The target is a tail assembly chaperone, or possibly one domain of it, from an unclassified member of the Caudoviricetes, the tailed phages. Its binding site is almost entirely helical, with hydrophobic side chains interspersed among charged and polar ones.

Target sequence: MTKDIKKLTLDELKKQDERLDKQFDAYISIGDDVYEVKIDEVFRTSKQGKVLDDMIAFFQEGGKRLELLELATPYTSLLLIKHFTDLEIPDDFDDAIAHLQSLIDLGVFEAILNELPEKEVVKTYDKLRDVLNEMTNRFEIAQAEADLVAEQLENEVVKKMFVDGEIETDKQE

The starting design is an 81-residue minibinder that meets this site mainly through its second and third helices.

Starting sequence: DEELSEEIIAKITRFSEAVEEGEGDTPEEFARELVALIIFVEEFIKEVPDDRTREIILKVIELVVKVGKPYFLSVRKEFRQ

Here is the predicted structure of the unmutated complex.
């Protein structure tokens, strides 16, 4: 059975966009209690962007607080939980860190990570790596251009010293 | 200063290459070694020019992402076993 070729109307675009909101249920046990967590079936590119934004904010804050940096790797996984599940993760860093510790101590952190769709998580890490690599490459190009400009300015300053020194000592105006 | 900036970037780059090769170290070992590298970066970042600071932070974040993927996969394997 072949698929029909369709025109991408605004209605069809909206229909396809709404499919990105599909979630599935995962069930997490703490002792005898069972809890439901809803997990995105597909990880939206826009939410992947929010993960990146939160990572940048984390490292900007981490420069002030070394204890945060020790959590860099598990915090990245926490951001997946924050943006791709309905589990509430606080925006405040202290509250988020305390929440992370509770999730780990209760075994919930590992349990939720095990329920995440592996292919979407891998795609997310790969996308973040590619975006970060492009961003750093753009900074390296910009830095190389700035270094070249600075070198040219230093050369022009040296040339001006020779020219200005000759002109000023001659004073033939 | 620029020499310090280049030294920091070189350390990050060498670590990144080691992670990609994966030889000899587990994902958990790389995560611990990453913490040591990040602490080193934080100790010296104040002496780096502001425009290089953002580049270094982005490279550290890229490295955290690079280490994070195999770490995530390792956590899943341990849970299932």
């Amino acid at each position: 059975m072949t698929k029909d070729i369709k025109k991408l109307t605004l209605d069809e675009l909206k229909k396809q966009d709404e499919r990105l909101d599909k979630q599935f249920d995962a069930y997490i046990s703490i002792g005898d209690d069972v809890y439901e967590v809803k997990i995105d079936e597909v990880f939206r590119t826009s939410k992947q962007g929010k993960v990146l934004d939160d990572m940048i904010a984390f490292f900007q804050e981490g420069g002030k607080r070394l204890e945060l940096l020790e959590l860099a790797t598990p915090y990245t996984s926490l951001l997946l939980i924050k943006h791709f599940t309905d589990l509430e993760i606080p925006d405040d860093f202290d509250d988020a860190i305390a929440h992370l510790q509770s999730l780990i101590d209760l075994g919930v952190f590992e349990a939720i990570l095990n329920e995440l769709p592996e292919k979407e998580v891998v795609k997310t890490y790969d996308k973040l790596r590619d975006v970060l690599n492009e961003m750093t490459n753009r900074f390296e190009i910009a830095q190389a251009e700035a270094d070249l400009v600075a070198e040219q300015l230093e050369n022009e300053v040296v040339k001006k010293m020779f020219v200005d020194g000759e002109i000023e000592t001659d004073k033939q105006e | 200063d620029e020499e310090l900036s280049e030294e920091i970037i070189a350390k990050i780059t060498r670590f990144s290459e080691a992670v990609e090769e994966g030889e000899g170290d587990t994902p958990e070992e790389f995560a611990r070694e990453l913490v040591a590298l990040i602490i080193f970066v934080e100790e010296f970042i104040k002496e780096v020019p502001d425009d290089r600071t953002r580049e270094i932070i982005l490279k550290v974040i890229e490295l955290v992402v690079k280490v994070g993927k195999p770490y995530f996969l390792s956590v899943r394997k341990e849970f299932r076993q």

All structures and binding effects described here come from computer prediction, not from experiment. Each trial makes several changes to the incumbent, the best design so far. Changes always refer to binder residues, and target residues are identified as such.

Trial 1 combines I38S, L58V, F72Y and L73G, and is predicted to destabilize the complex severely. In the incumbent, I38 on helix 2 rests against target F59 and L69. On helix 3, L58 meets target M135 and F139, F72 meets target L113, V121 and Y125, and L73 touches target E118. The variant has no reliable pose, so its contacts are unknown. Trimming several hydrophobic side chains and placing a flexible glycine in a helix could both contribute.

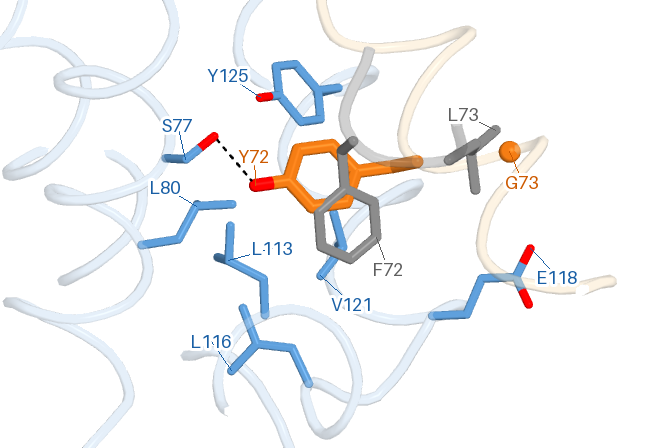
F72Y and L73G near target L113, E118, V121 and Y125, with old side chains in gray, new ones in orange and target residues in blue. Here and below, any dashes link polar atoms that lie close in one sampled model; the text follows the consensus of the predictions, so the two can differ.

Trial 2, with E42Q, L58Y and R76K, is predicted to be neutral. Q42 on helix 2 gives up target L66 but hydrogen bonds to the backbone of target F59, while Y58 adds target I56 to the leucine's partners. K76 on helix 3 keeps the arginine's hydrogen bonds to the backbone of target N114 and L116, but loses the one to target L113 and the salt bridge with target E118. Gains and losses may cancel, and the starting design remains the incumbent.

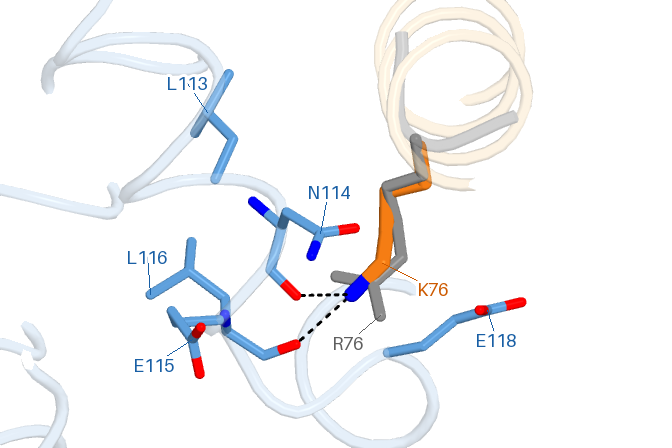
R76K beside target L113, N114, L116 and E118.

In trial 3, I61V, Y71T and R76F bring a large predicted loss. All lie on helix 3, where I61 nestles among target M55, I56, F59 and L132, and Y71 leans on target T73. No dependable pose emerges for the variant. Valine and threonine offer less surface, and a phenyl ring cannot donate hydrogen bonds as arginine or lysine can, so any of the changes might be responsible.

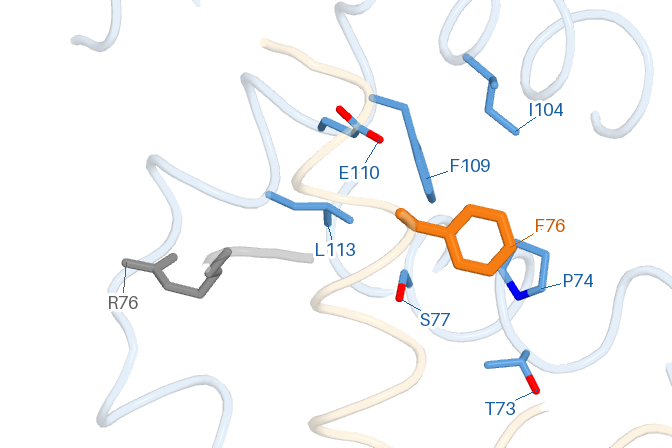
R76F with the variant overlaid on the earlier design's pose, shown with target T73, P74, F109, E110 and L113.

Trial 4 introduces A31S, V75I and R76K, and the variant is predicted to bind far more tightly. S31 on helix 2 only grazes target T73, as alanine did. On helix 3, V75 touched only target E110, whereas the longer I75 also reaches target L113 and N114. K76 makes the same contacts as in trial 2, and nearby F72 trades target Y125 for target E118. Better filling at position 75 is a plausible explanation, though it is not tested alone. This variant becomes the incumbent.

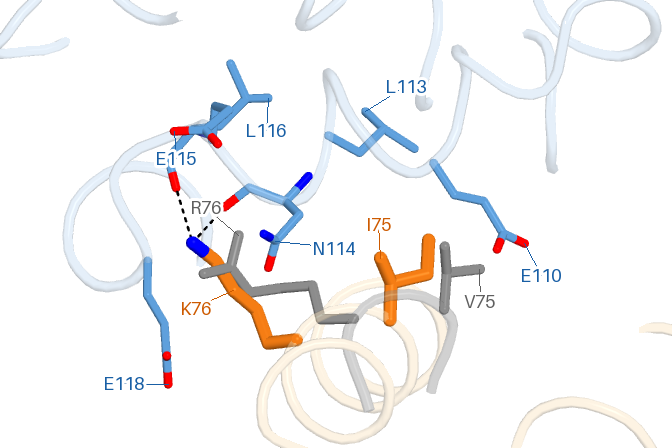
R76K and V75I with target E110, L113, N114, L116 and E118.

Trial 5 makes V35A, R54E, V64A and V65F, which together are expected to enhance affinity. Midway along helix 3, F65 keeps the valine's contacts with target M55, Y125 and L128, leaves target R129, and extends to target V51, T76 and L132. Its neighbor at 64 withdraws from target M55, F59 and A72, perhaps making room for the ring in this largely hydrophobic pocket. A35 still touches target E70, E54 meets target F139 where arginine had no steady partner, and S31 now hydrogen bonds to target T73. All four changes are carried forward.

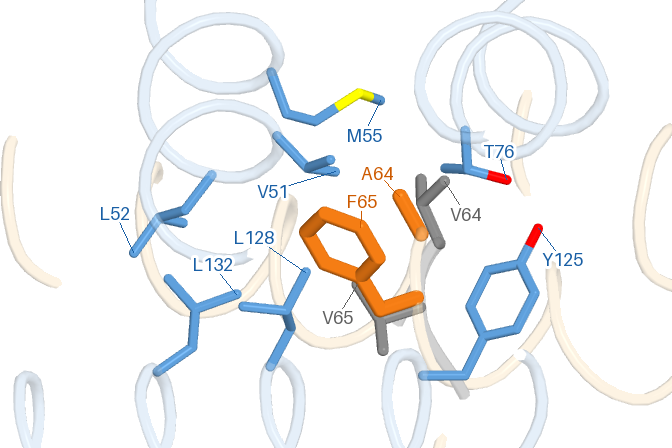
V65F and V64A among target V51, M55, T76, Y125, L128 and L132.

The changes in trial 6 are V67K, F72W and I75M, and they are predicted to be strongly deleterious. On helix 3 of the incumbent, V67 touches target T73, F72 lies among target L113, L116, E118, V121 and Y125, and I75 adjoins target E110 and L113. The variant cannot be placed with confidence. Tryptophan may crowd a snug pocket, or the long, flexible lysine and methionine may fit poorly where compact side chains sat.

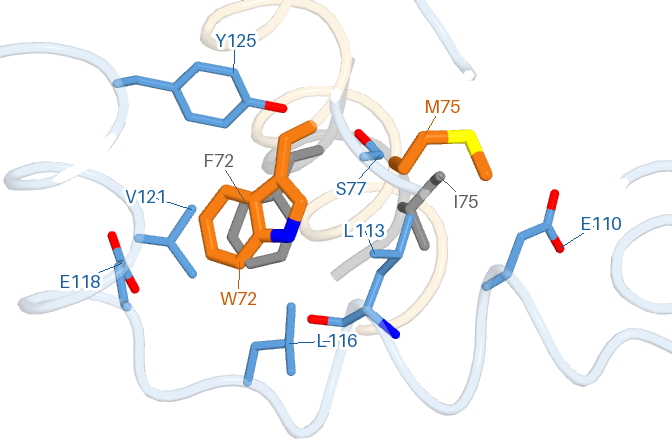
F72W and I75M near target E110, L113, L116, V121 and Y125.

Trial 7 tries A64Q, F65I and F79V, with essentially no predicted change in affinity. Q64 settles against target M55, while I65 loses target V51, T76 and L132 and picks up target R129. Near the end of helix 3, V79 keeps target N114 but lets go of target E110 and A111. New contacts from helix 2 to target F59, L66 and L69 may compensate. The incumbent stays, although the ring at 65 appears replaceable in this setting.

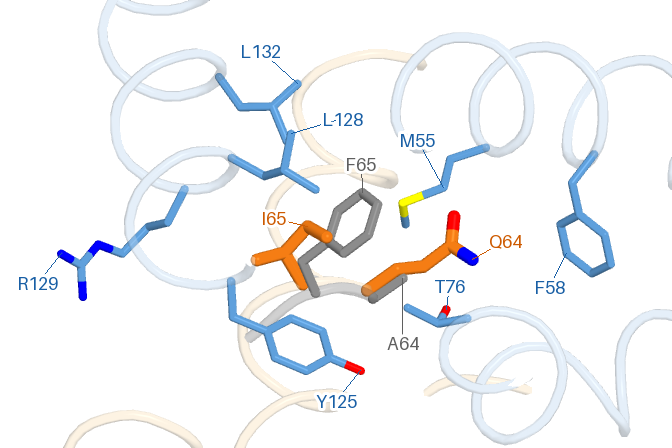
F65I and A64Q with target M55, T76, Y125, L128, R129 and L132.

Trial 8 pairs I57T with K66H on helix 3 and is predicted to stabilize the complex. I57 only brushed target F59, and T57 has no steady partner. K66 lay against the likewise positive target R129, and H66 keeps that contact while adding a hydrogen bond. Binder E62 also forms a salt bridge with target R129, and binder R80 forms one with target E118. A mostly uncharged histidine probably suits the arginine better than lysine does. The pair enters the incumbent.

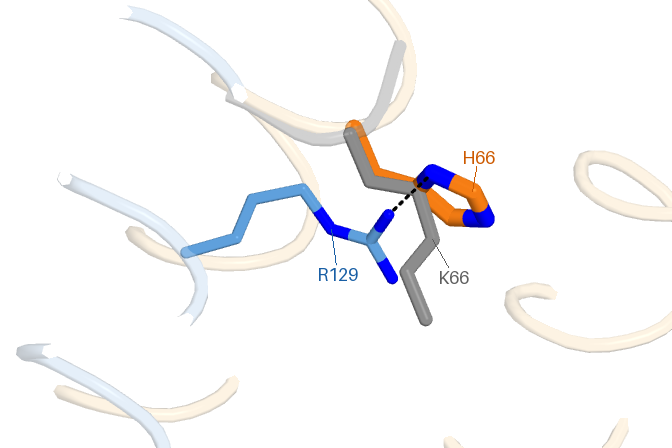
K66H next to target R129.

For trial 9, comprising E42K, L58F, F65W and H66F, affinity is expected to fall sharply. K42 reverses a charge and shifts from target L66 and L69 to target F59 and G63, while F58 exchanges target T136 for target I56. W65 is bulkier than phenylalanine yet loses target M55 and L132, which suggests a poor fit. F66 still touches target R129 but cannot supply the hydrogen bond. The changes are discarded with no single culprit established.

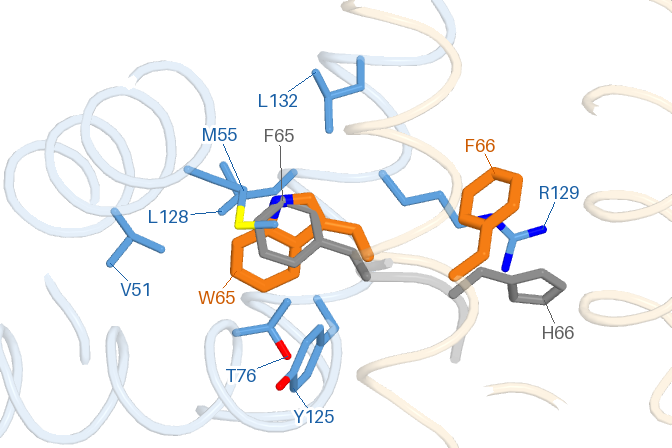
F65W and H66F with target V51, M55, Y125, L128, R129 and L132.

Trial 10 applies L34H, A36S and E62D, and the variant is predicted to bind much more weakly. On helix 2, residue 34 only skims the target before and after, and residue 36 makes no steady contact. The shorter D62 loses target N133 but keeps target L132 and the salt bridge with target R129. These small differences do not explain so large a loss. The new residues all favor helices less than the old ones, so the binder's own fold may suffer.

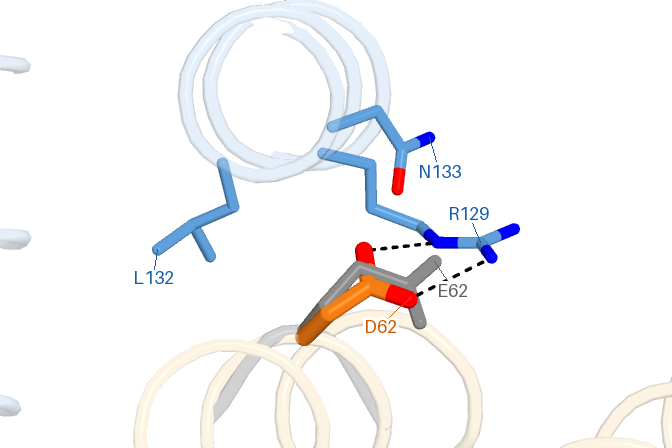
E62D beside target R129, L132 and N133.

E3A and L58Y make up trial 11, which leaves predicted affinity about where it was. Position 3 on helix 1 has no steady target contact in either form. Y58 covers the same target residues as leucine, namely L132, M135, T136 and F139. This patch seems to accept an aromatic ring without rewarding it, and the incumbent is retained.

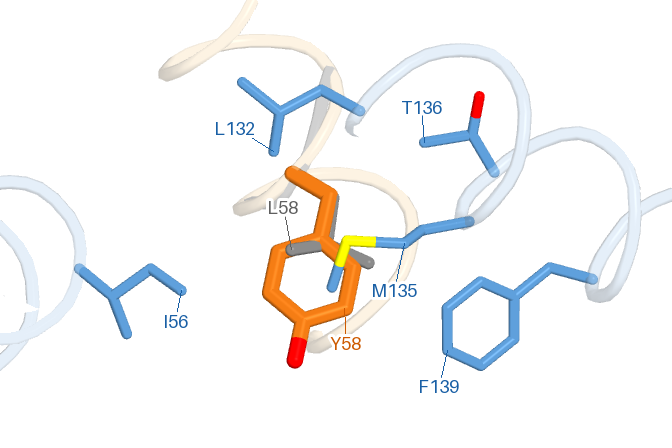
L58Y against target I56, L132, M135, T136 and F139.

Trial 12 brings together L58D, F65L and K69T, for a steep predicted loss. D58 places a charge by a mostly hydrophobic patch and retains only target L132. On helix 3, K69 lay along target V122 and Y125 and formed a salt bridge with target D126, whereas T69 loses the bridge and hardly reaches the others. L65 makes the same contacts as I65 in the neutral trial 7, so positions 58 and 69 are the likelier causes.

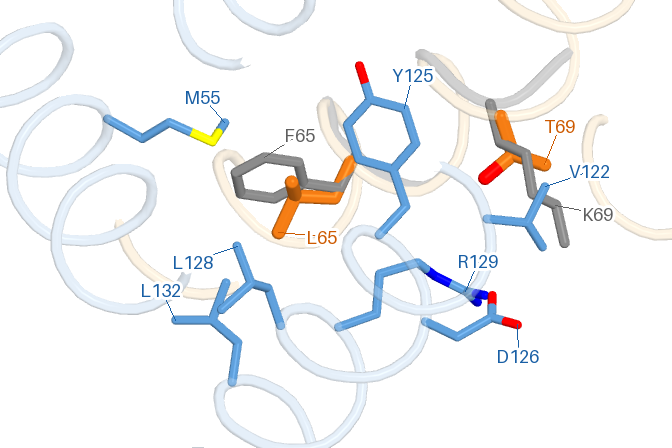
F65L and K69T with target M55, V122, Y125, D126 and L128.

With E55L and L58Y, trial 13 yields neither a predicted gain nor a loss. E55 on helix 3 touches target F139 and sits near the like charge of target E140. Leucine removes that pairing and contacts target T136, F139 and E140, while Y58 trades target T136 for target I56. Since Y58 also appears in other neutral trials, the repulsion probably costs little. Neither change is kept.

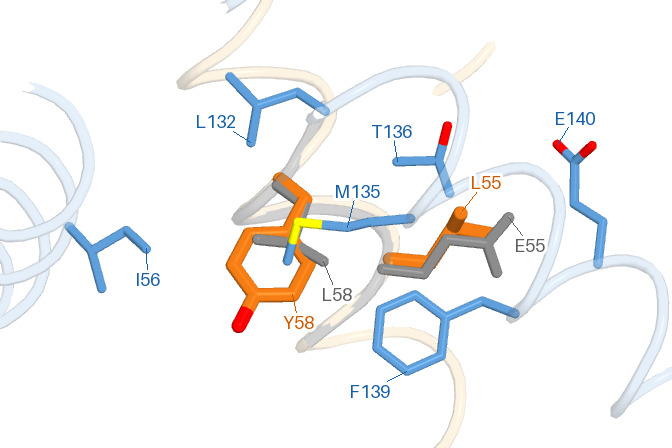
L58Y and E55L near target I56, M135, T136, F139 and E140.

Trial 14 consists of E54S, H66Y and F79K, and is expected to reduce affinity. S54 preserves the contact with target F139. Y66 stays against target R129 without the hydrogen bond, and binder E62 loses its salt bridge to that arginine. K79 gives up target E110 and A111, but so did valine in the neutral trial 7. The weakened polar network is therefore a reasonable suspect, although the new charge at 79 may also matter.

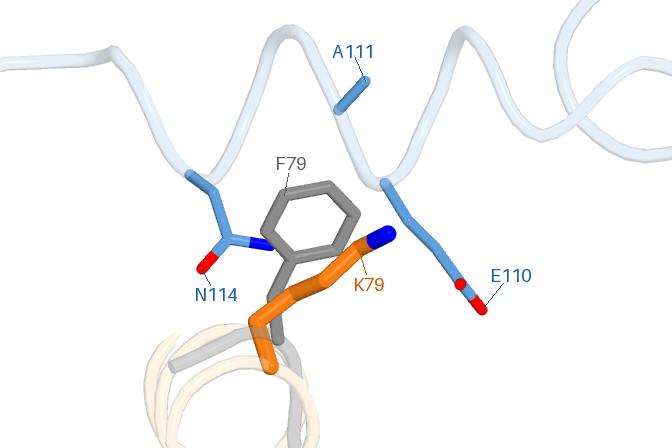
F79K beside target E110, A111 and N114.

Trial 15 couples E55L with V60L and is predicted to be neutral. L55 again removes the like-charge pairing and touches target T136, F139 and E140. On the same helix, L60 meets target F59 just as valine did, while binder A64 loses its contact with that ring. The extra hydrophobic surface seems to add little, and the incumbent stands.

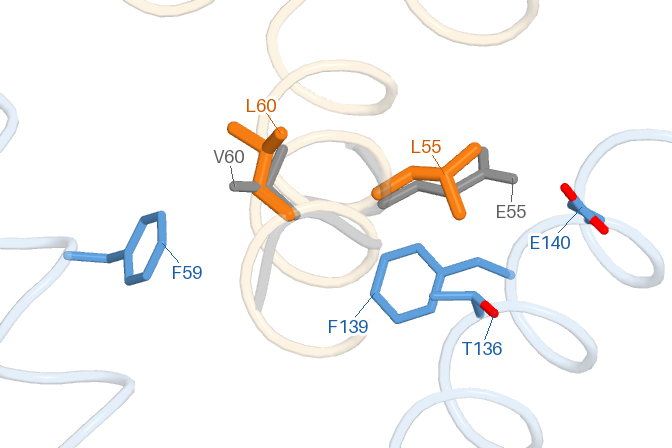
E55L and V60L with target F59, T136, F139 and E140.

The best design overall is the one from trial 8, which is predicted to bind far more tightly than the start and has a confidently modelled interface. It carries A31S, V35A, R54E, I57T, V64A, V65F, K66H, V75I and R76K.

Final sequence: DEELSEEIIAKITRFSEAVEEGEGDTPEEFSRELAALIIFVEEFIKEVPDDRTEEITLKVIELAFHVGKPYFLSIKKEFRQ

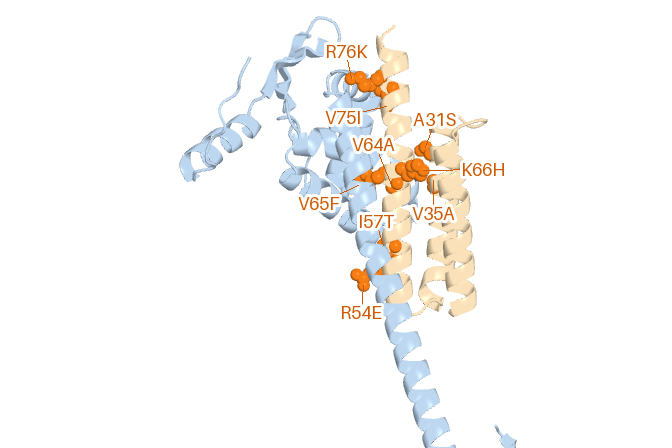
The final complex, with the target in pale blue, the binder in pale orange and side chains that differ from the start as orange spheres.

Against this target, the predictions favor a well-fitted hydrophobic face along binder helix 3, supported by I38 on helix 2. That face has leucine or tyrosine at 58 by target M135 and F139, and isoleucine at 61 by target M55 and F59. It continues with phenylalanine at 65 (or isoleucine, in the setting of trial 7), phenylalanine at 72 by target L113 and V121, and isoleucine at 75.

Around it, the predictions favor matched polar partners: E62 and H66 for target R129, K69 for target D126, and a hydrogen bond donor such as lysine at 76 for the backbone of target N114 and L116. Leucine at 55 or 60 offers no evident advantage. Tryptophan at 65 or 72, a charge at 58, phenylalanine or tyrosine at 66, and helix-weakening substitutions such as L73G or E62D are best avoided, though each is seen only alongside other changes.